Interviewer: What surface of the target does the binder cover?

Designer: A patch of helices and loops on Lactococcus phosphoglycerate mutase, a glycolytic enzyme, with hydrophobic and charged side chains close together. Every structure and binding outcome here is computed rather than measured.

Interviewer: The target sequence is: MKIYFVRHGKTQWNQERRLQGMTGDSPLLPEALVEIAALGDYLTDIKFDAIFSSPAKRAIDTATILSEHNHAPRDIVRKTELFEWNLGVFEGMLIEEAHQKDPENMAAFRHHPEQFWGNPIGAENLADVYRRFVRFMDWLSKQNYEHVLVVSHGAFLSSTIKLLTGTPIGELRPGGVGLANNTLSIVEYDGETYSLTHWNEKHGR

The starting binder, a nanobody numbered sequentially along its chain, is: QVQLVESGGGLVQAGGSLRLSCAASGFTSRGSLTYWYRQAPGKEREWVAAISSPSDSTEYADSVKGRFTISRDNAKNTVYLQMNSLKPEDTAVYYCYVVTTDDYWGQGTQVTVSA

Here is the predicted structure of the unmutated complex.
Amino acid sequence: MKIYFVRHGKTQWNQERRLQGMTGDSPLLPEALVEIAALGDYLTDIKFDAIFSSPAKRAIDTATILSEHNHAPRDIVRKTELFEWNLGVFEGMLIEEAHQKDPENMAAFRHHPEQFWGNPIGAENLADVYRRFVRFMDWLSKQNYEHVLVVSHGAFLSSTIKLLTGTPIGELRPGGVGLANNTLSIVEYDGETYSLTHWNEKHGR
Amino acid sequence: QVQLVESGGGLVQAGGSLRLSCAASGFTSRGSLTYWYRQAPGKEREWVAAISSPSDSTEYADSVKGRFTISRDNAKNTVYLQMNSLKPEDTAVYYCYVVTTDDYWGQGTQVTVSA
């Protein structure tokens, strides 16, 4: 099975550098729609057996454009397991403002998610995020799909895919380089092992 | 039926060592993430150490780094916490927390470090 993971296109809060997690949301930028359409054209000849998305509108709208640009469009199936990291009371805050309030914990969130402590702010920990990802992946592996499109979020995918495919737990988000908006990452499952074959790839304009 | 059973706690003098065990039954450790947490009386639960399934990579809280070692024996489906150079401030109930398709907490094992 090949699983095509896409981080949703760039949003207003991404542009503003606001924390956009499970409960926060903002619309896709107009230029993001063009970039998503280009990625959709790149994927157009792949017949997806299913298309899954985070229930967040920014992810649903991305998945919808990708499906509409495919020669074999499909309905989008929502999966709550695919939500972005819940950031609790920090949702919608400027990244710099959150860092000033809790510099060590926000540095942990960005670079060492295994050390991030979300409980005081009502946020998820890596364990919570990984549990819902593994639940989704285990369920998905039993569906006998060949090609699957999955649209989700940057903090979620960058930690969960890496951890499942064997990246050391202390190296999930090195150097501040995460998963960019509207990028393709491909995981292959042979019935035993998940292998990361493509990471953070930008296609089209 | 899934169970986590912690063992190896007890009373020890400062500078001593203990080895905690977390034996899992009824699930595979494939794709798992395992934490040791601890909770001292009147304090919030805090993380101590973590180990991931595919890579066997480990991370530690700063307060235990260099003194504690987390490890896994896949044949026994068991995770260990080797605790060396114990201090009175390490006194707590230690919990094993295993994350797979579901999450599982052990019952806890008491560690008491006397001065």

The first round makes E59H in CDR2. The binder's E59 rests against the target's I169, G170 and like-charged E114. The change would impair recognition. True?

Designer: True, predicted recognition falls sharply, and no reliable pose emerges. Removing a repulsion sounds attractive, but glutamate's fit may matter more. The start remains the running best.

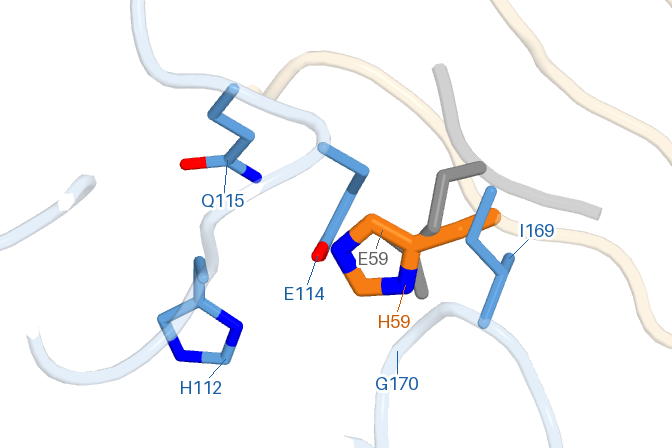
E59H near the target's E114, I169 and G170, with the old side chain gray, the new one orange and target residues blue. Only one of the repeated predictions is pictured each time, with dashes for its possible hydrogen bonds; the text follows the consensus of the predictions, so the two can differ.

Interviewer: Next come S55V in CDR2 and V99F in CDR3. S55 grazes the target's G166 to P168, while V99 lies against A127 and R131. Harmful or helpful?

Designer: Harmful, the prediction says. The binder shifts, bringing V55 to the target's L164 and F99 to W117 and N125, and its G31 loses a backbone hydrogen bond to Y130. The ring may be too bulky for valine's place, though either change could be responsible.

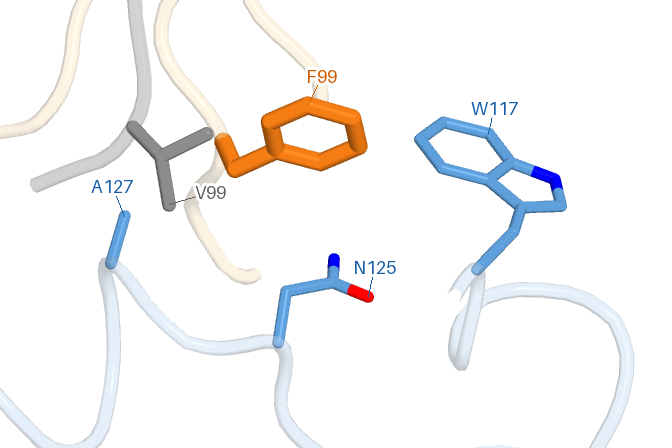
V99F with the target's W117, N125 and A127, the old binder overlaid on the new pose.

Interviewer: In CDR3, T101 touches the target's D138 and hydrogen-bonds to R135 through its backbone. Is T101A neutral for binding?

Designer: No, it's predicted to be beneficial, and joins the running best. A101 keeps that bond and settles against R135, while the binder's Y60 gains a backbone hydrogen bond to the target's Q115. A smaller side chain probably lets the loop sit more snugly.

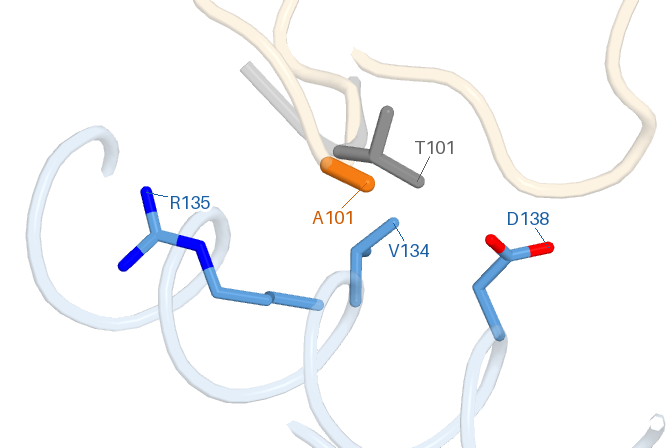
T101A beside the target's V134, R135 and D138.

Interviewer: Does binding survive G31S and L33K intact? Both CDR1 residues meet the target's Y130, G31 by its backbone bond and L33 by packing.

Designer: No, modelled binding weakens greatly. The binder docks differently, with K33 forming a salt bridge to the target's E201 and S31 skimming W199. A charge is probably unwelcome in leucine's hydrophobic setting.

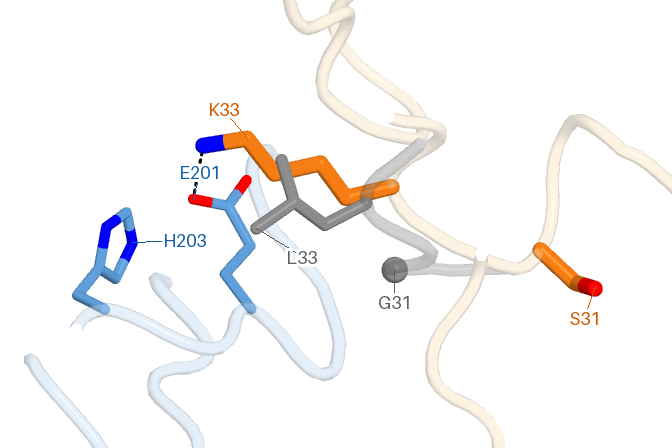
L33K and G31S with the target's E201 and H203, the old binder overlaid on the new pose.

Interviewer: Where does a variant with S57N and T100R stand against the running best? S57 touches the target's P168 and hydrogen-bonds to the I169 backbone; T100 brushes R131 and V134.

Designer: Far behind in the prediction, with no dependable pose. Asparagine may not reproduce serine's short hydrogen bond, and arginine could be repelled by R131.

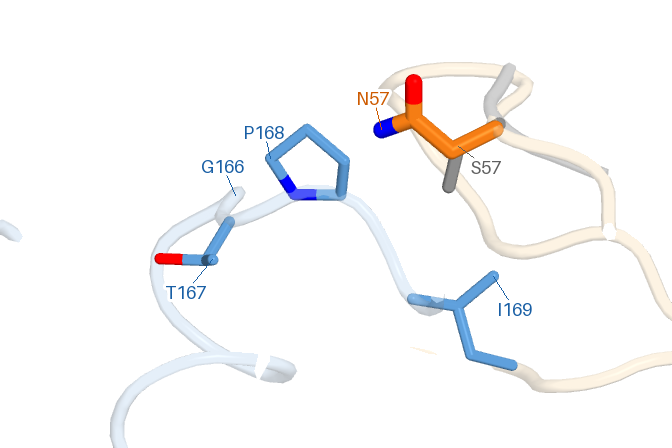
S57N beside the target's G166, T167, P168 and I169.

Interviewer: CDR2's S52 hardly reaches the target's L163 and I169. Could S52M boost affinity?

Designer: No, it likely reduces the computed affinity. Methionine does contact both residues, plus Y130, so the contacts don't explain the loss.

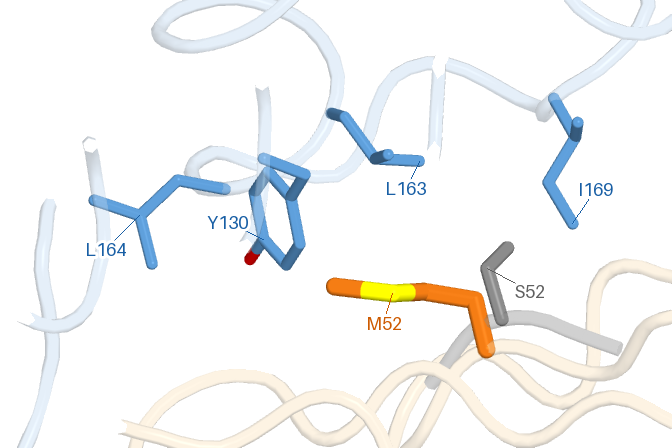
S52M among the target's Y130, L163, L164 and I169.

Interviewer: L33F and Y35L alter CDR1 residues resting on the target's Y130 and A127, respectively. They would impair recognition. True?

Designer: True, and severely, as modelled. F33 spreads across L126, A127, Y130, L163 and I169, and L35 still meets A127, but the binder's E59 and Y60 lose their hydrogen bonds to Q115. The ring may wedge the surfaces apart, though the tyrosine's removal could also matter.

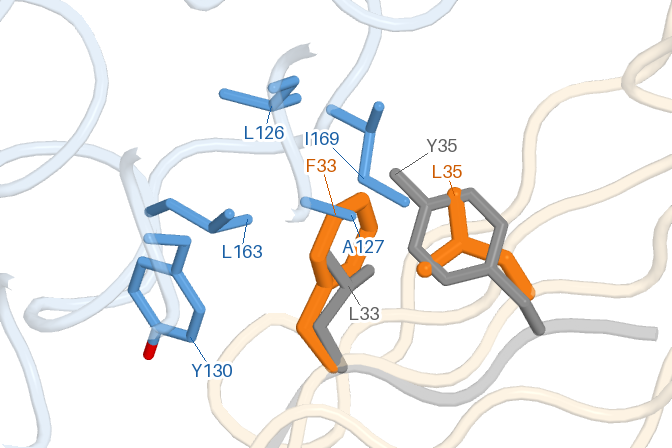
L33F and Y35L with the target's L126, A127, Y130, L163 and I169.

Interviewer: Now G31S comes with T58I. G31 has its bond to the target's Y130, and T58 only grazes I169. Harmful or helpful?

Designer: Very harmful, going by the prediction. S31 contacts V134 instead of bonding to Y130, I58 remains marginal, and the binder's V99 loses touch with Y130. Weaker anchoring on that tyrosine is a plausible cause.

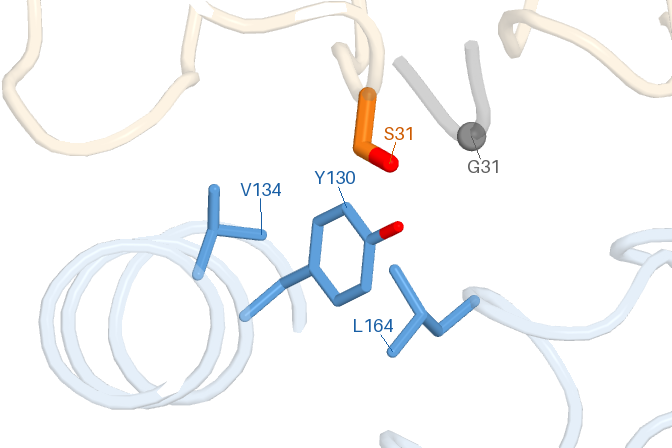
G31S near the target's Y130, V134 and L164.

Interviewer: Are G31V and V99L neutral together? G31 bonds to the target's Y130, and V99 nestles against A127, Y130 and R131.

Designer: No, they're predicted to be highly detrimental, leaving no credible pose. A branched residue at 31 might distort the backbone, or leucine might crowd the helix.

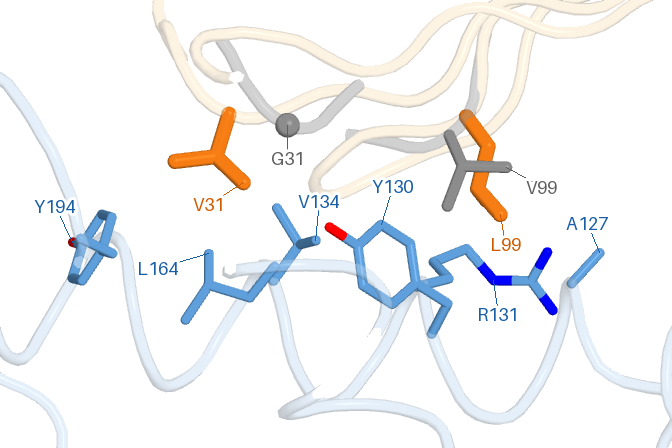
V99L and G31V with the target's A127, Y130, R131, V134, L164 and Y194.

Interviewer: Does binding survive S52T and V99A? S52 sits at the edge of the target's L163 and I169, and V99 covers A127, Y130 and R131.

Designer: No, predicted binding drops steeply. T52 gains contact with L163 and I169, but A99 no longer reaches Y130, and the hydrogen bonds to Q115 disappear. Alanine may underfill valine's space, though its effect isn't isolated.

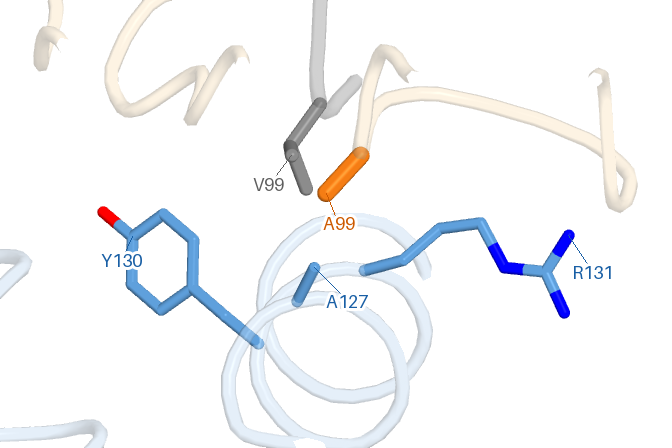
V99A against the target's A127, Y130 and R131.

Interviewer: Where do L33I and S57N leave the binder? L33 leans on the target's Y130, while S57 holds P168 and the I169 backbone.

Designer: Far behind the running best in the model, without a trustworthy pose. Isoleucine branches closer to the backbone and may fit poorly, but asparagine, seen in an earlier loss, is also suspect.

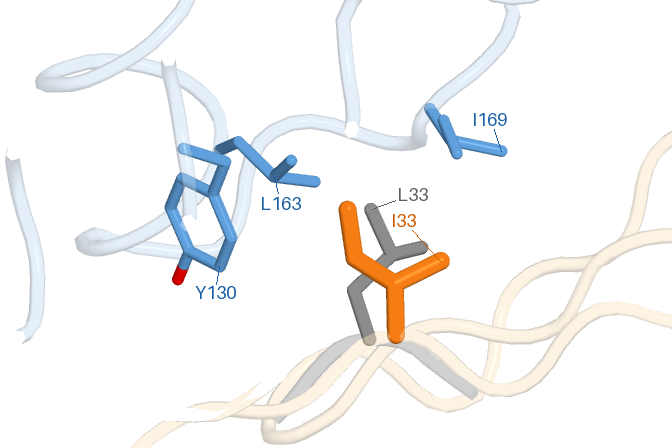
L33I near the target's Y130, L163 and I169.

Interviewer: Could S57V with Y97E boost affinity? S57 has that same hold on the target's loop, and CDR3's Y97 lightly touches A127 and R131.

Designer: No, the pair is expected to reduce it. E97 makes a salt bridge with R131, and V57 contacts P168 and I169, but valine has no hydroxyl for the backbone bond. That loss may outweigh the new charge pair.

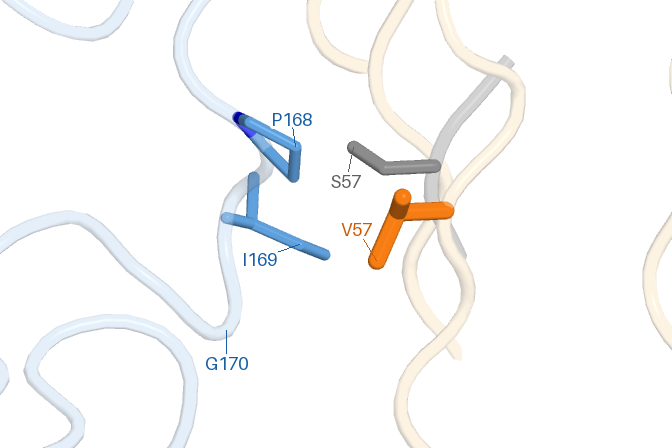
S57V beside the target's P168, I169 and G170.

Interviewer: L33I and P54G would impair recognition. True? L33 rests on the target's Y130, and CDR2's P54 just reaches G166.

Designer: True, predicted recognition is much poorer, and no convincing pose appears. Isoleucine is again suspect, while trading rigid proline for glycine may loosen the loop.

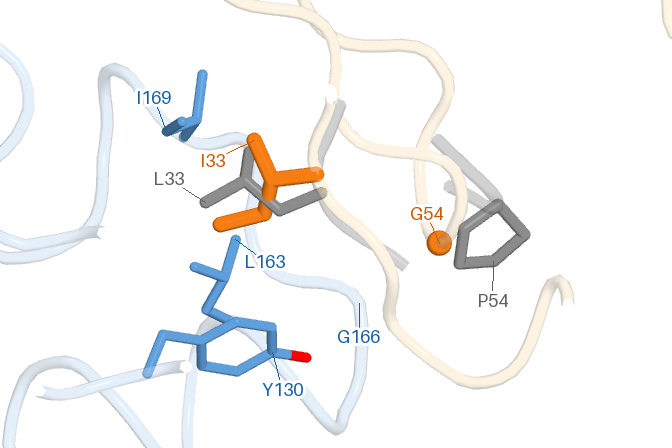
L33I and P54G with the target's Y130, L163, G166 and I169.

Interviewer: What about G31R and T58S, harmful or helpful? G31 offers the target's Y130 its backbone bond, and T58 skims I169.

Designer: Helpful, according to the prediction, and both enter the running best. R31 keeps the Y130 bond, lies along L164 and Y194, and hydrogen-bonds to the E192 backbone. S58 still only skims I169, and the bonds to Q115 are lost. Arginine's long reach and polar tip probably supply the gain, though it isn't tried alone.

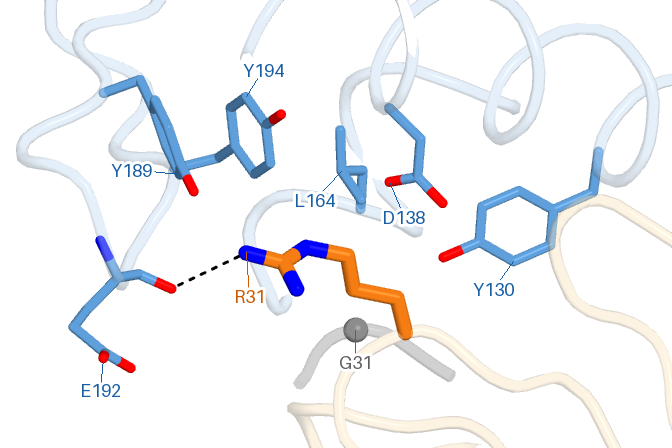
G31R among the target's Y130, D138, L164, Y189, E192 and Y194.

Interviewer: P54 now sits against the target's G166, while D56 makes no lasting contact. Are P54L and D56G neutral?

Designer: No, they're computed to be beneficial, and both are kept. L54 meets the target's L164, a natural hydrophobic pairing. G56 stays clear of the target, but could help by relaxing the turn.

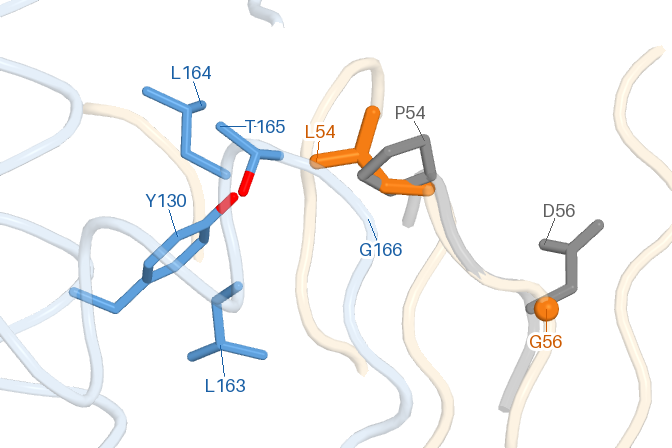
P54L and D56G near the target's Y130, L163, L164, T165 and G166.

Interviewer: Does binding survive T28S and S52M intact? Neither T28 nor S52 touches the target consistently in the running best.

Designer: Yes, predicted binding is about level, so neither is adopted. S28 stays clear of the target. M52 contacts Y130 and L163, while the binder's L33 loses L163, so methionine may merely trade one contact for another.

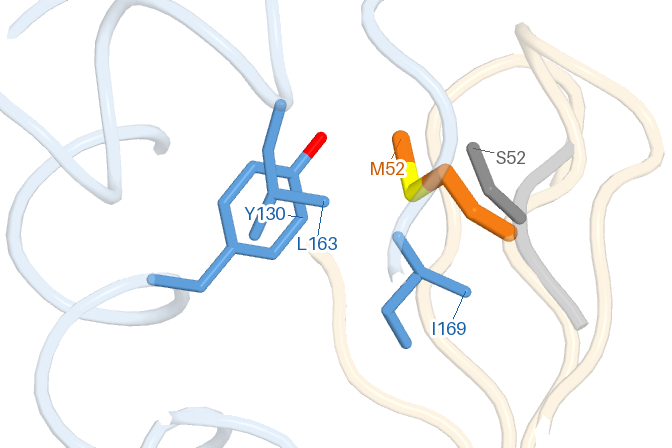
M52, from S52M, beside the target's Y130, L163 and I169.

Interviewer: Which design is best overall?

Designer: The one carrying G31R, P54L, D56G, T58S and T101A, predicted to bind far better than the start, with a confidently modelled interface.

Its sequence is: QVQLVESGGGLVQAGGSLRLSCAASGFTSRRSLTYWYRQAPGKEREWVAAISSLSGSSEYADSVKGRFTISRDNAKNTVYLQMNSLKPEDTAVYYCYVVTADDYWGQGTQVTVSA

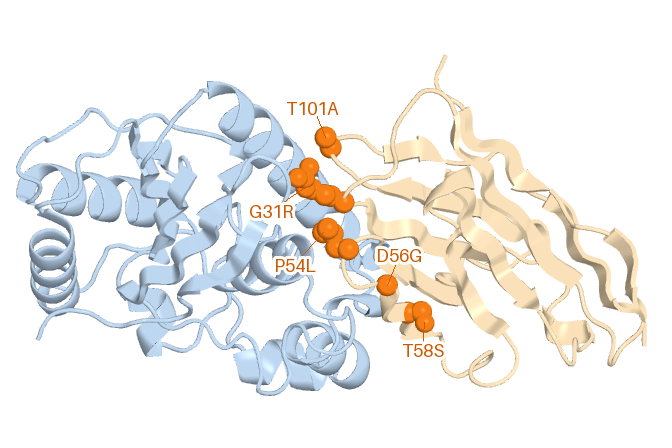
The final complex, with the target pale blue, the binder pale orange and side chains that differ from the start as orange spheres.

Interviewer: So what does this target want from a binder?

Designer: The predictions favor well-fitted hydrophobic side chains at the center: the binder's L33 on the target's L126, Y130 and L163, V99 on A127 and R131, and leucine at 54 on L164. Framework residues Y37 and W47 cover the target's W117 and Q115.

Around these, they favor arginine at 31, keeping its backbone bond to Y130 and reaching E192, a small hydroxyl at 57 for the I169 backbone, glutamate over histidine at 59, and alanine at 101 against R135. The binder's R30, D102 and D103 form salt bridges with E192, R135 and R131, respectively.

They argue against larger residues at 52, serine or valine at 31, and replacing L33, S57 or V99, although most of that evidence comes from paired changes. Extra contacts alone don't ensure better predicted binding, especially when existing hydrogen bonds are lost.